Interviewer: The target is asparaginase: MPVPRGGRRSARGSGGPTLQAESQSEATSVKITVICTGGTIDKDYSCDLGGYNFEVGEPAVKRVLDRLRSVNFQYEVHSVVRKDSLDMTPEDRQAIAQACRECVDDRILVTHGTDTMLETAAVLSAIGGKTIVMTGAMRPEKFADSDAQFNFGLAVGALNVLPPGVYVAMSGRVYPWNRCRKDRRTEMFVESQG

The starting antibody Fv, numbered sequentially along each chain, is: VH: EVQLVQSGAEVKKPGESLKISCKGSGYDFIFYEIGWVRQMPGKGLEWMGIIFPLDSDIRYSPSFQGQVTISADKSITTAYLQWSSLKASDTAMYYCARSGTQIPSEGNFLWGQGTLVTVSS VL: DIVMTQTPLSSPVTLGQPASISCRSSQSVVTGRGHTFLSWLQQRPGQPPRLLIYEASKRASGVPDRFSGSGAGTDFTLKISRVEAEDVGVYYCMQDLDYPFTFGGGTKVEIK

Backbone model:
């Protein structure tokens, strides 16, 4: 599969059967929709009149996917919200949920800021019939020591094997959204004791 | 309006059971911890324990472990503090307090009005 | 448990004069990413506690600017620049980084 440039170029406007239709009938073809919402994973320096601002920019997942020579799944990337998760409103979370509902695909990866990730997960939990894996990063994807690429790979792996539901893929683990917390001291996602 | 409203004052005898309540409203209840704080007459504040309603993760302070039961009912956005057998030394003001889960913020901290519990023969 | 030690225990102050309250924690209440889990509470006579300062130095909404917090790591200070009659009460520091959460012993501010 050639590296896409942020869309379904091969599926757009083409006549005849699409890969989407035949992919659903073939066991070897997997399609994933990526919903990007901002957060630390997407933070980058921007320059203004001689200064630098560190803010949410373009979806990091596009850079991660562009660096791969080949993957054995089809994907689309949609940027729905570009915010730090602490700045999100209930309307933002509903927009994310609506984007997930409108997806044809039943496997959805959501990139999201870590501080209120579980609040969005709760909204998404009302969506039936889909496997939704949320992830983000503790360090921006642009940093050499970022956890972003690792977390993205973890989330894709989880989408391949998990039943319908909402999950968090962070800190080297995959949890059901309502069975984890972000630990105050370590700032890692850990299993809840309840 | 974001608020915590506690049940009314209680006058009890030693050996009786008691369950007092703290209803949260105006916010998404399951994403904030609710703790219980004791203030004995003329004394300072003591955390008794805390519950995260999302997953029912409960953490008791050591001196209160086994002495009280903390619980929550998500469907009516209410947290509870319960004694199976009250003692005269349980006479105190009891506050519920909301706490945030990860990042310090002014919106995290919210206090109920208090429930006075009097235990006497 | 993180022990929170407040001094003084009592602070009688002439109206209009400053008051200063210290809080020391037995362990750092600052995370590696720089978040400070230290708050100051005010309890007026007959009232529940109310938040004054969060994250060591940030004033909560509706709190007069005569209240200020400072400090880092394990040593923190609450200052009232000009004590008013309404400031009478007990002030507590609190940490909510580690379970169990803990309070300082309280400092009674009163007009002499």
């Amino acid at each position: 599969m050639p590296v896409p440039r942020g869309g379904r170029r091969s599926a757009r406007g083409s006549g005849g059967p699409t890969l989407q239709a035949e992919s659903q009938s073939e066991a070897t073809s997997v399609k994933i929709t990526v919903i990007c919402t901002g957060g630390t994973i997407d933070k980058d320096y921007s320059c203004d009149l001689g200064g630098y601002n560190f803010e949410v920019g373009e979806p990091a997942v596009k850079r991660v996917l562009d660096r791969l020579r080949s993957v054995n799944f089809q994907y689309e990337v949609h940027s729905v919200v570009r915010k730090d998760s602490l700045d999100m409103t209930p309307e933002d979370r509903q927009a994310i949920a609506q984007a997930c509902r409108e997806c044809v695909d039943d496997r959805i990866l959501v990139t999201h800021g870590t501080d209120t990730m579980l609040e969005t997960a709760a909204v998404l939990s009302a969506i039936g019939g889909k496997t939704i894996v949320m992830t983000g990063a503790m360090r921006p994807e642009k940093f050499a020591d970022s956890d972003a690429q690792f977390n993205f790979g973890l989330a894709v792996g989880a989408l391949n094997v998990l039943p319908p539901g909402v999950y968090v893929a962070m800190s080297g683990r995959v949890y059901p959204w309502n069975r984890c917390r972000k630990d105050r001291r370590t700032e890692m996602f850990v299993e809840s004791q309840g | 309006e974001v608020q915590l409203v506690q049940s009314g004052a209680e006058v009890k005898k030693p050996g009786e059971s008691l369950k007092i309540s703290c209803k949260g409203s105006g916010y998404d209840f399951i994403f904030y911890e609710i703790g219980w704080v004791r203030q004995m007459p003329g004394k300072g504040l003591e955390w008794m324990g805390i519950i995260f309603p999302l997953d029912s993760d409960i953490r008791y302070s050591p001196s209160f472990q086994g002495q009280v039961t903390i619980s929550a009912d998500k469907s009516i956005t209410t947290a509870y503090l319960q004694w199976s057998s009250l003692k005269a030394s349980d006479t105190a003001m009891y506050y519920c307090a909301r706490s945030g889960t990860q990042i310090p913020s002014e919106g995290n901290f919210l206090w109920g009005q208090g429930t006075l519990v009097t235990v006497s023969s | 448990d993180i022990v929170m030690t407040q001094t003084p225990l009592s602070s009688p102050v002439t109206l209009g004069q400053p008051a200063s309250i210290s809080c020391r924690s037995s362990q750092s209440v600052v995370t590696g990413r720089g978040h400070t889990f230290l708050s100051w509470l005010q309890q007026r006579p007959g009232q529940p506690p109310r938040l004054l300062i969060y994250e060591a130095s940030k004033r909560a909404s509706g709190v007069p600017d005569r209240f200020s917090g400072s400090g880092a790591g394990t040593d923190f200070t609450l200052k009232i620049s000009r004590v008013e009659a309404e400031d009478v009460g007990v002030y507590y520091c609190m940490q909510d980084l580690d379970y169990p959460f803990t309070f300082g012993g309280g400092t009674k501010v009163e007009i002499k």

Designer: Every structure and outcome here is predicted, and none is measured.

Interviewer: Rate heavy-chain F31R: helps, hurts, or neutral?

Designer: It is predicted to hurt badly. The phenylalanine lies against target L118, E119, A122 and W177, and with arginine the antibody has no reliable placement. A flexible, charged side chain probably suits this largely nonpolar patch poorly.

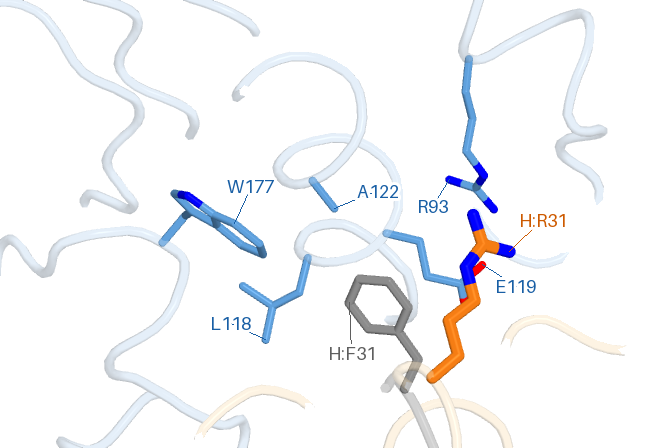
Heavy-chain F31R is overlaid on the earlier pose, with the old side chain gray, the new one orange, and target residues including L118, E119 and W177 blue. These views use one predicted model apiece and draw its polar contacts as dashes; some don't hold up in repeat predictions, and the text doesn't count them.

Interviewer: Is the light-chain F37M variant a stronger binder than the working design?

Designer: No, it is predicted to be far weaker. F37 rests against target R184, and methionine leaves the binding mode uncertain. The arginine's flat, charged end may prefer an aromatic partner.

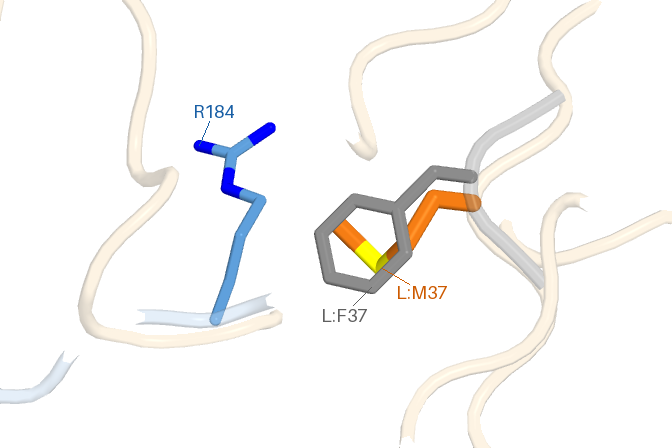
Light-chain F37M is shown beside target R184.

Interviewer: How does light-chain L97W/Y99I affect recognition of the target?

Designer: Predicted recognition suffers greatly. L97 touches target R184 and R185, while Y99 hydrogen-bonds to target R181 and R184. No dependable complex emerges, so crowding by tryptophan and loss of the tyrosine hydroxyl both remain possible causes.

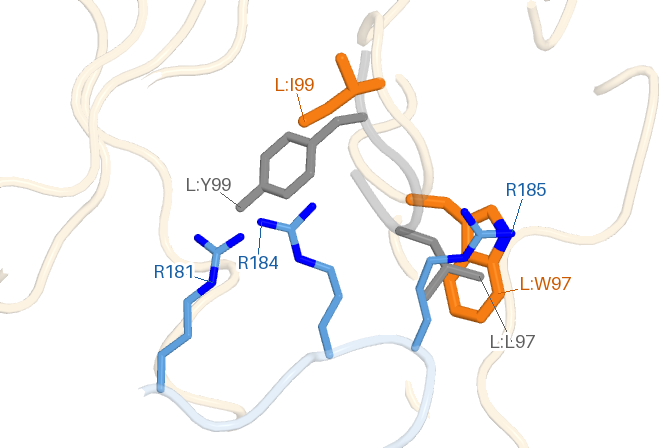
Light-chain L97W/Y99I is shown with target R181, R184 and R185.

Interviewer: Rate heavy-chain G100S with light-chain F37Y: helps, hurts, or neutral?

Designer: It helps in the prediction, and both replacements enter the working design. Serine keeps glycine's backbone hydrogen bond to target R184, and tyrosine keeps a ring against that arginine. Heavy-chain Q102 also gains contact with target D115. The pair may settle the loops around R184, but neither replacement can be credited alone.

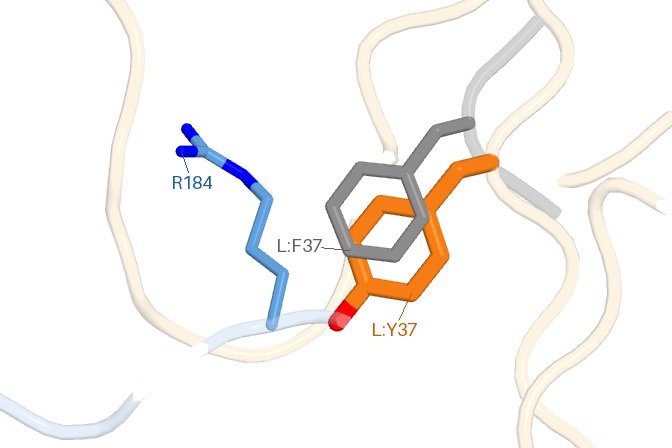
Light-chain F37Y is shown beside target R184.

Interviewer: Is the heavy-chain D55N variant a stronger binder?

Designer: No, it is predicted to be about equivalent, so D55 stays. Both side chains touch and hydrogen-bond to target S192, which suggests the charge is dispensable. Heavy-chain D57 gains contact with the same serine, without evident benefit.

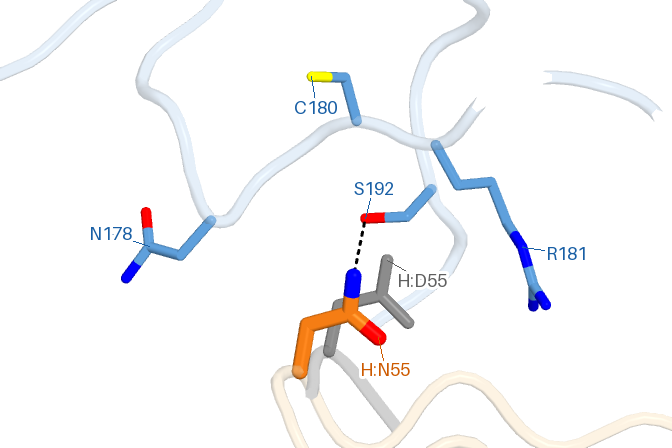
Heavy-chain D55N is shown with target N178, C180, R181 and S192.

Interviewer: Help me understand the effect of heavy-chain F31I with light-chain D96E.

Designer: Modelled recognition suffers severely, with no trustworthy pose. Isoleucine removes the ring from the patch around target L118, and glutamate lengthens a residue whose backbone hydrogen-bonds to target R184. Either could spoil the fit.

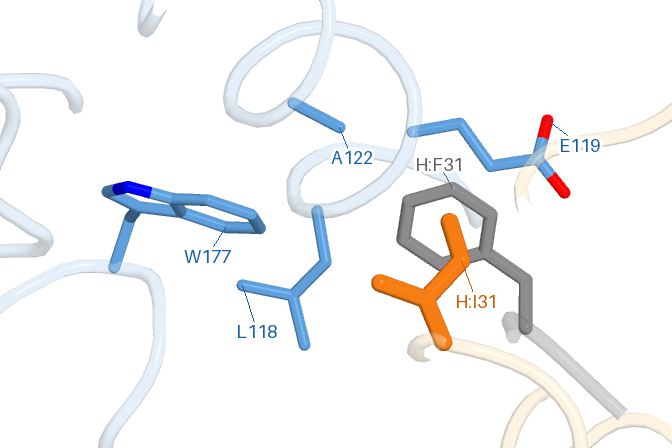
Heavy-chain F31I is shown with target L118, E119, A122 and W177.

Interviewer: Does heavy-chain E33Y with light-chain F101E help, hurt, or make no difference?

Designer: It is expected to hurt greatly, and the pose is unresolved. E33 forms salt bridges with target R181 and R184, and F101 lies against the latter. Exchanging acid and ring probably fails because each is needed in its own place, though their effects cannot be separated.

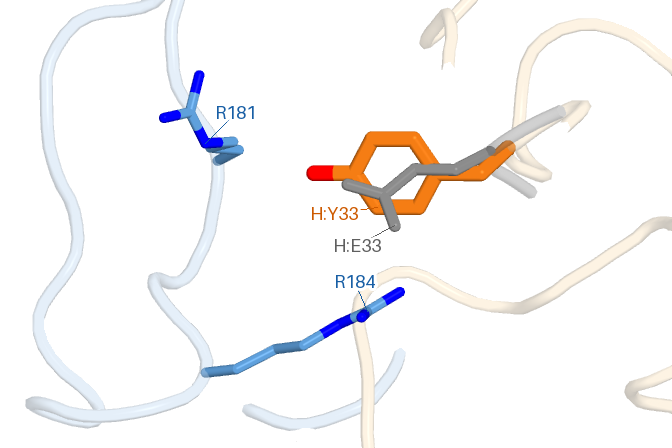
Heavy-chain E33Y is shown with target R181 and R184.

Interviewer: Does heavy-chain D55Y bind more strongly than the working design?

Designer: No, predicted binding is much weaker. Aspartate hydrogen-bonds to target S192, whereas the tyrosine variant cannot be placed with confidence. A bulky ring may not fit where a short polar group does.

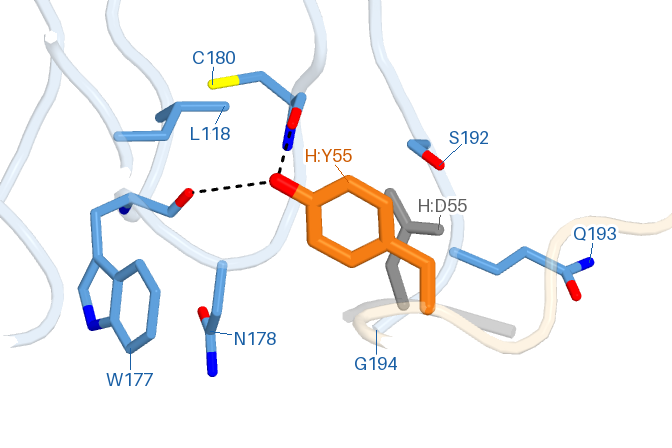
Heavy-chain D55Y is shown with target W177, N178 and S192.

Interviewer: What does heavy-chain F31H/D57A do to recognition?

Designer: It suffers greatly in the prediction. Histidine keeps target L118 and W177 and hydrogen-bonds to the latter's backbone, but cedes target E119 and A122 to its loop neighbours. Alanine loses D57's salt bridge to target R181 and contact with Q193, and heavy-chain E33 also loses its R181 bridge. Leaving that arginine without these acids may contribute.

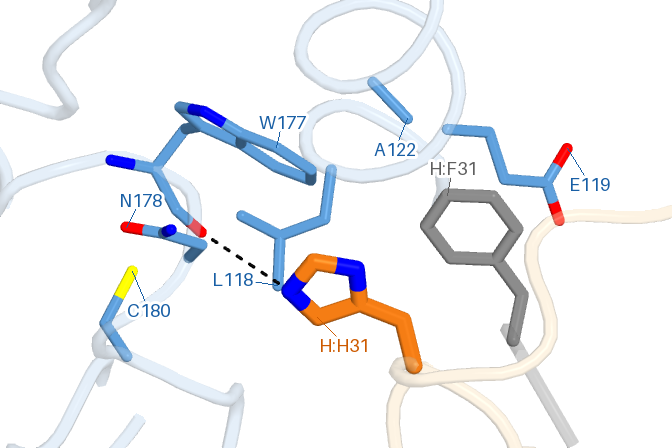
Heavy-chain F31H is shown with target L118, E119, A122 and W177.

Interviewer: Rate heavy-chain F31Y/L54D: helps, hurts, or neutral?

Designer: It is predicted to hurt badly, leaving no clear binding mode. F31 covers the patch that includes target W177, and L54 touches target W177 and N178. Adding a hydroxyl and a charge may make this contact too polar.

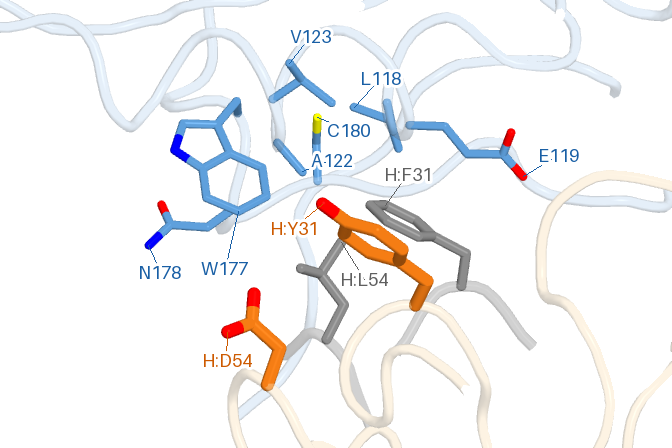
Heavy-chain F31Y/L54D is shown with target L118, W177 and N178.

Interviewer: Is the heavy-chain D55N/T101N variant a stronger binder?

Designer: Yes, it is predicted to be stronger, and both replacements carry forward. T101 only grazes the target, whereas N101 hydrogen-bonds to the backbone of target K182 and rests against R184. N55 keeps its bond to target S192, adds bonds to the target backbone at N178, S192 and G194, and touches Q193. Heavy-chain F31 loses contact with target W177. Since D55N alone is neutral, T101N appears to matter, by itself or in cooperation with it.

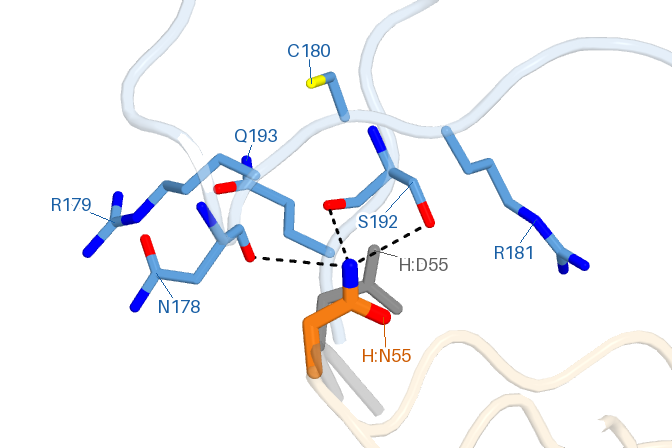
Heavy-chain D55N is shown with target N178, S192 and Q193.

Interviewer: Can you explain how heavy-chain S56R affects recognition?

Designer: Computed recognition suffers sharply. Serine and arginine both merely brush target G194, so local contacts don't explain it. Some contacts form elsewhere, but heavy-chain F31 loses target L118 and light-chain Y37 loses target R184, suggesting an unfavorable shift across the interface.

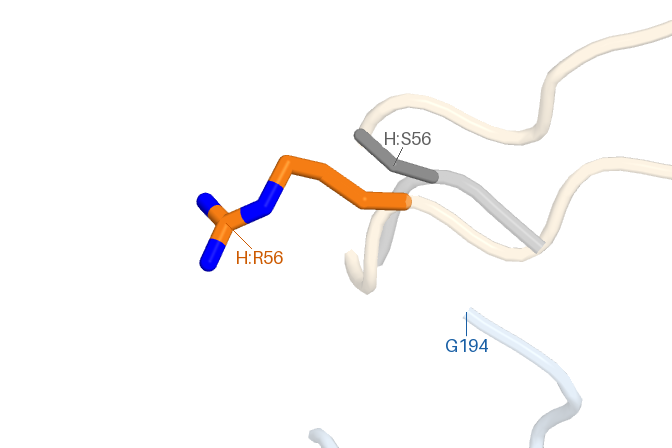
Heavy-chain S56R is shown near target G194.

Interviewer: How would you rate light-chain R33N/L97F?

Designer: This step is predicted to hurt greatly, with no reliable placement. R33 touches target M138 and forms a salt bridge with E187, which asparagine cannot make. Phenylalanine might also crowd target R184 and R185, where leucine fits.

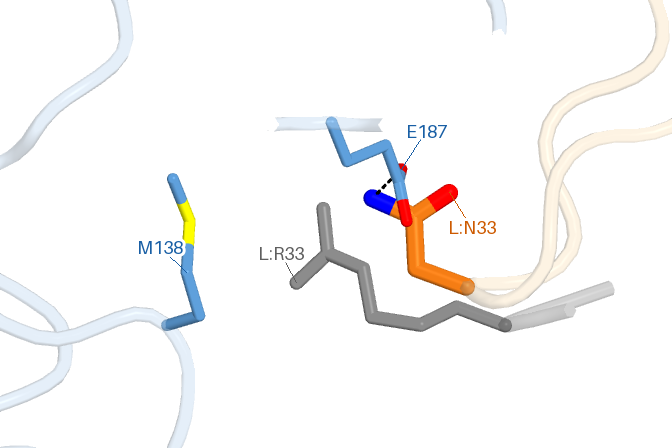
Light-chain R33N is shown with target M138 and E187.

Interviewer: Is light-chain H35Q/Y99E stronger than the working design?

Designer: No, far weaker in the prediction. Position 35 hardly reaches target E187 either way. Glutamate loses Y99's hydrogen bond to target R184 and finds no lasting partner, while heavy-chain E33 and F52 lose their contacts with target R181. Simply putting an acid near arginines seems insufficient.

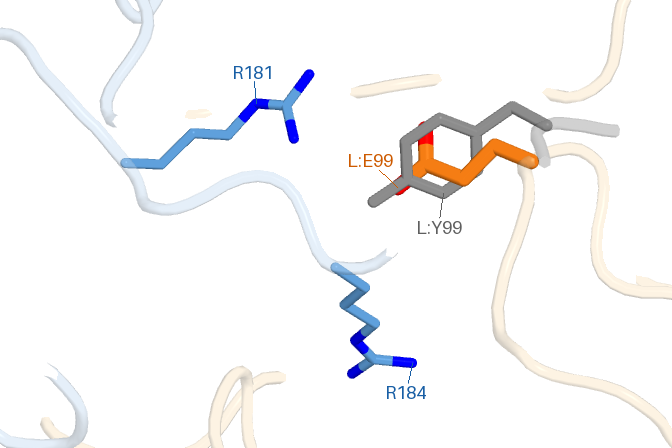
Light-chain Y99E is shown with target R181 and R184.

Interviewer: What happens to recognition with heavy-chain N55F and light-chain D98E?

Designer: It is expected to suffer severely, and the pose is uncertain. Phenylalanine cannot make N55's side-chain hydrogen bonds around target S192. Glutamate keeps D98's charge, but its extra length may disturb the salt bridge to target R185.

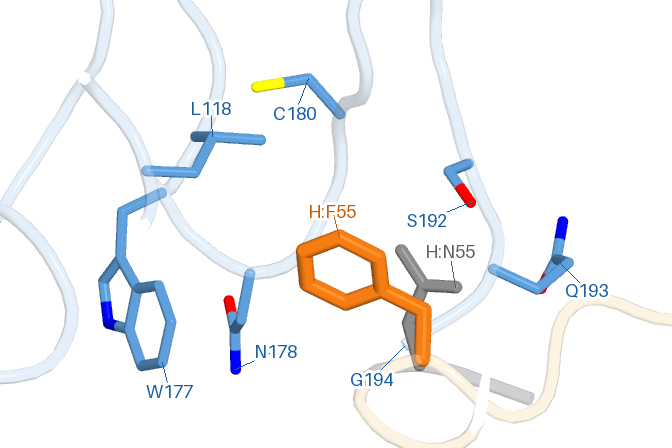
Heavy-chain N55F is shown with target N178, S192, Q193 and G194.

Interviewer: Rate light-chain Y37W: helps, hurts, or neutral?

Designer: It helps predicted binding and joins the working design. Tryptophan lies against target R184 as tyrosine does, although light-chain S28 loses a backbone hydrogen bond to target R185. The broader ring plausibly offers a better cation–pi surface, consistent with methionine's poor showing here.

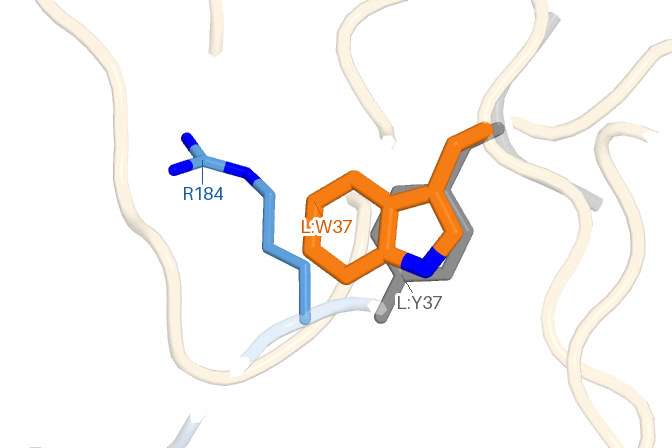
Light-chain Y37W is shown beside target R184.

Interviewer: Does heavy-chain S56T with light-chain R33D give a stronger binder?

Designer: No, it is modelled as far weaker. Threonine, like serine, scarcely meets target G194. Aspartate keeps R33's backbone hydrogen bond to target E187, but loses the salt bridge and the contact with target M138. It also puts two negative charges together, a likely source of harm.

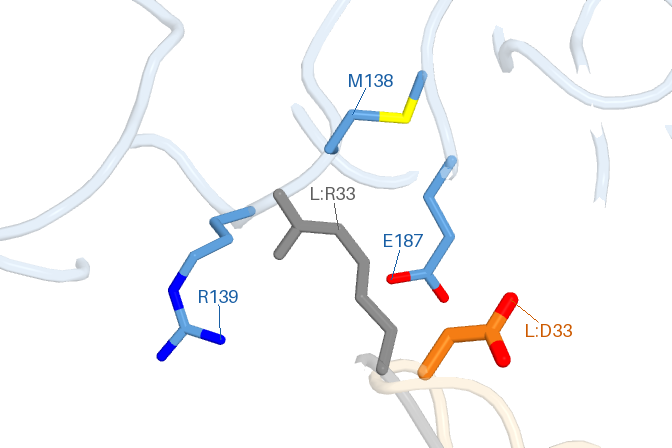
Light-chain R33D is shown with target M138, R139 and E187.

Interviewer: Which design ranks best overall?

Designer: The one with heavy-chain D55N/G100S/T101N and light-chain F37W, predicted to bind far better than the start and with a confidently modelled interface: VH: EVQLVQSGAEVKKPGESLKISCKGSGYDFIFYEIGWVRQMPGKGLEWMGIIFPLNSDIRYSPSFQGQVTISADKSITTAYLQWSSLKASDTAMYYCARSSNQIPSEGNFLWGQGTLVTVSS VL: DIVMTQTPLSSPVTLGQPASISCRSSQSVVTGRGHTWLSWLQQRPGQPPRLLIYEASKRASGVPDRFSGSGAGTDFTLKISRVEAEDVGVYYCMQDLDYPFTFGGGTKVEIK

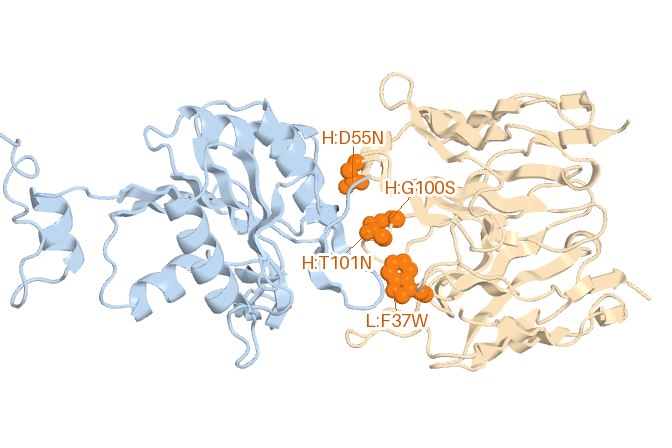
The whole complex shows the target in pale blue and the binder in pale orange, with side chains that differ from the start as orange spheres.

Interviewer: What does this target want from a binder?

Designer: The predictions favor surrounding target R184 with a broad aromatic ring at light-chain 37, nonpolar contacts from light-chain L97 and F101, and a hydrogen bond from light-chain Y99. They favor well-placed opposite charges: heavy-chain E33 for target R181 and R184, light-chain D98 for target R185, and light-chain R33 for target E187. Hydrophobic heavy-chain F31 and L54 suit the target's L118 and W177 patch, while asparagines at heavy-chain 55 and 101 together supply hydrogen bonds to the target backbone.

They disfavor arginine at heavy-chain 31 or 56, bulky rings at heavy-chain 55, and losing the ring at light-chain 37. Acids at heavy-chain 54 or light-chain 33, 99 and 101 also look unfavorable, though that evidence comes only from paired replacements.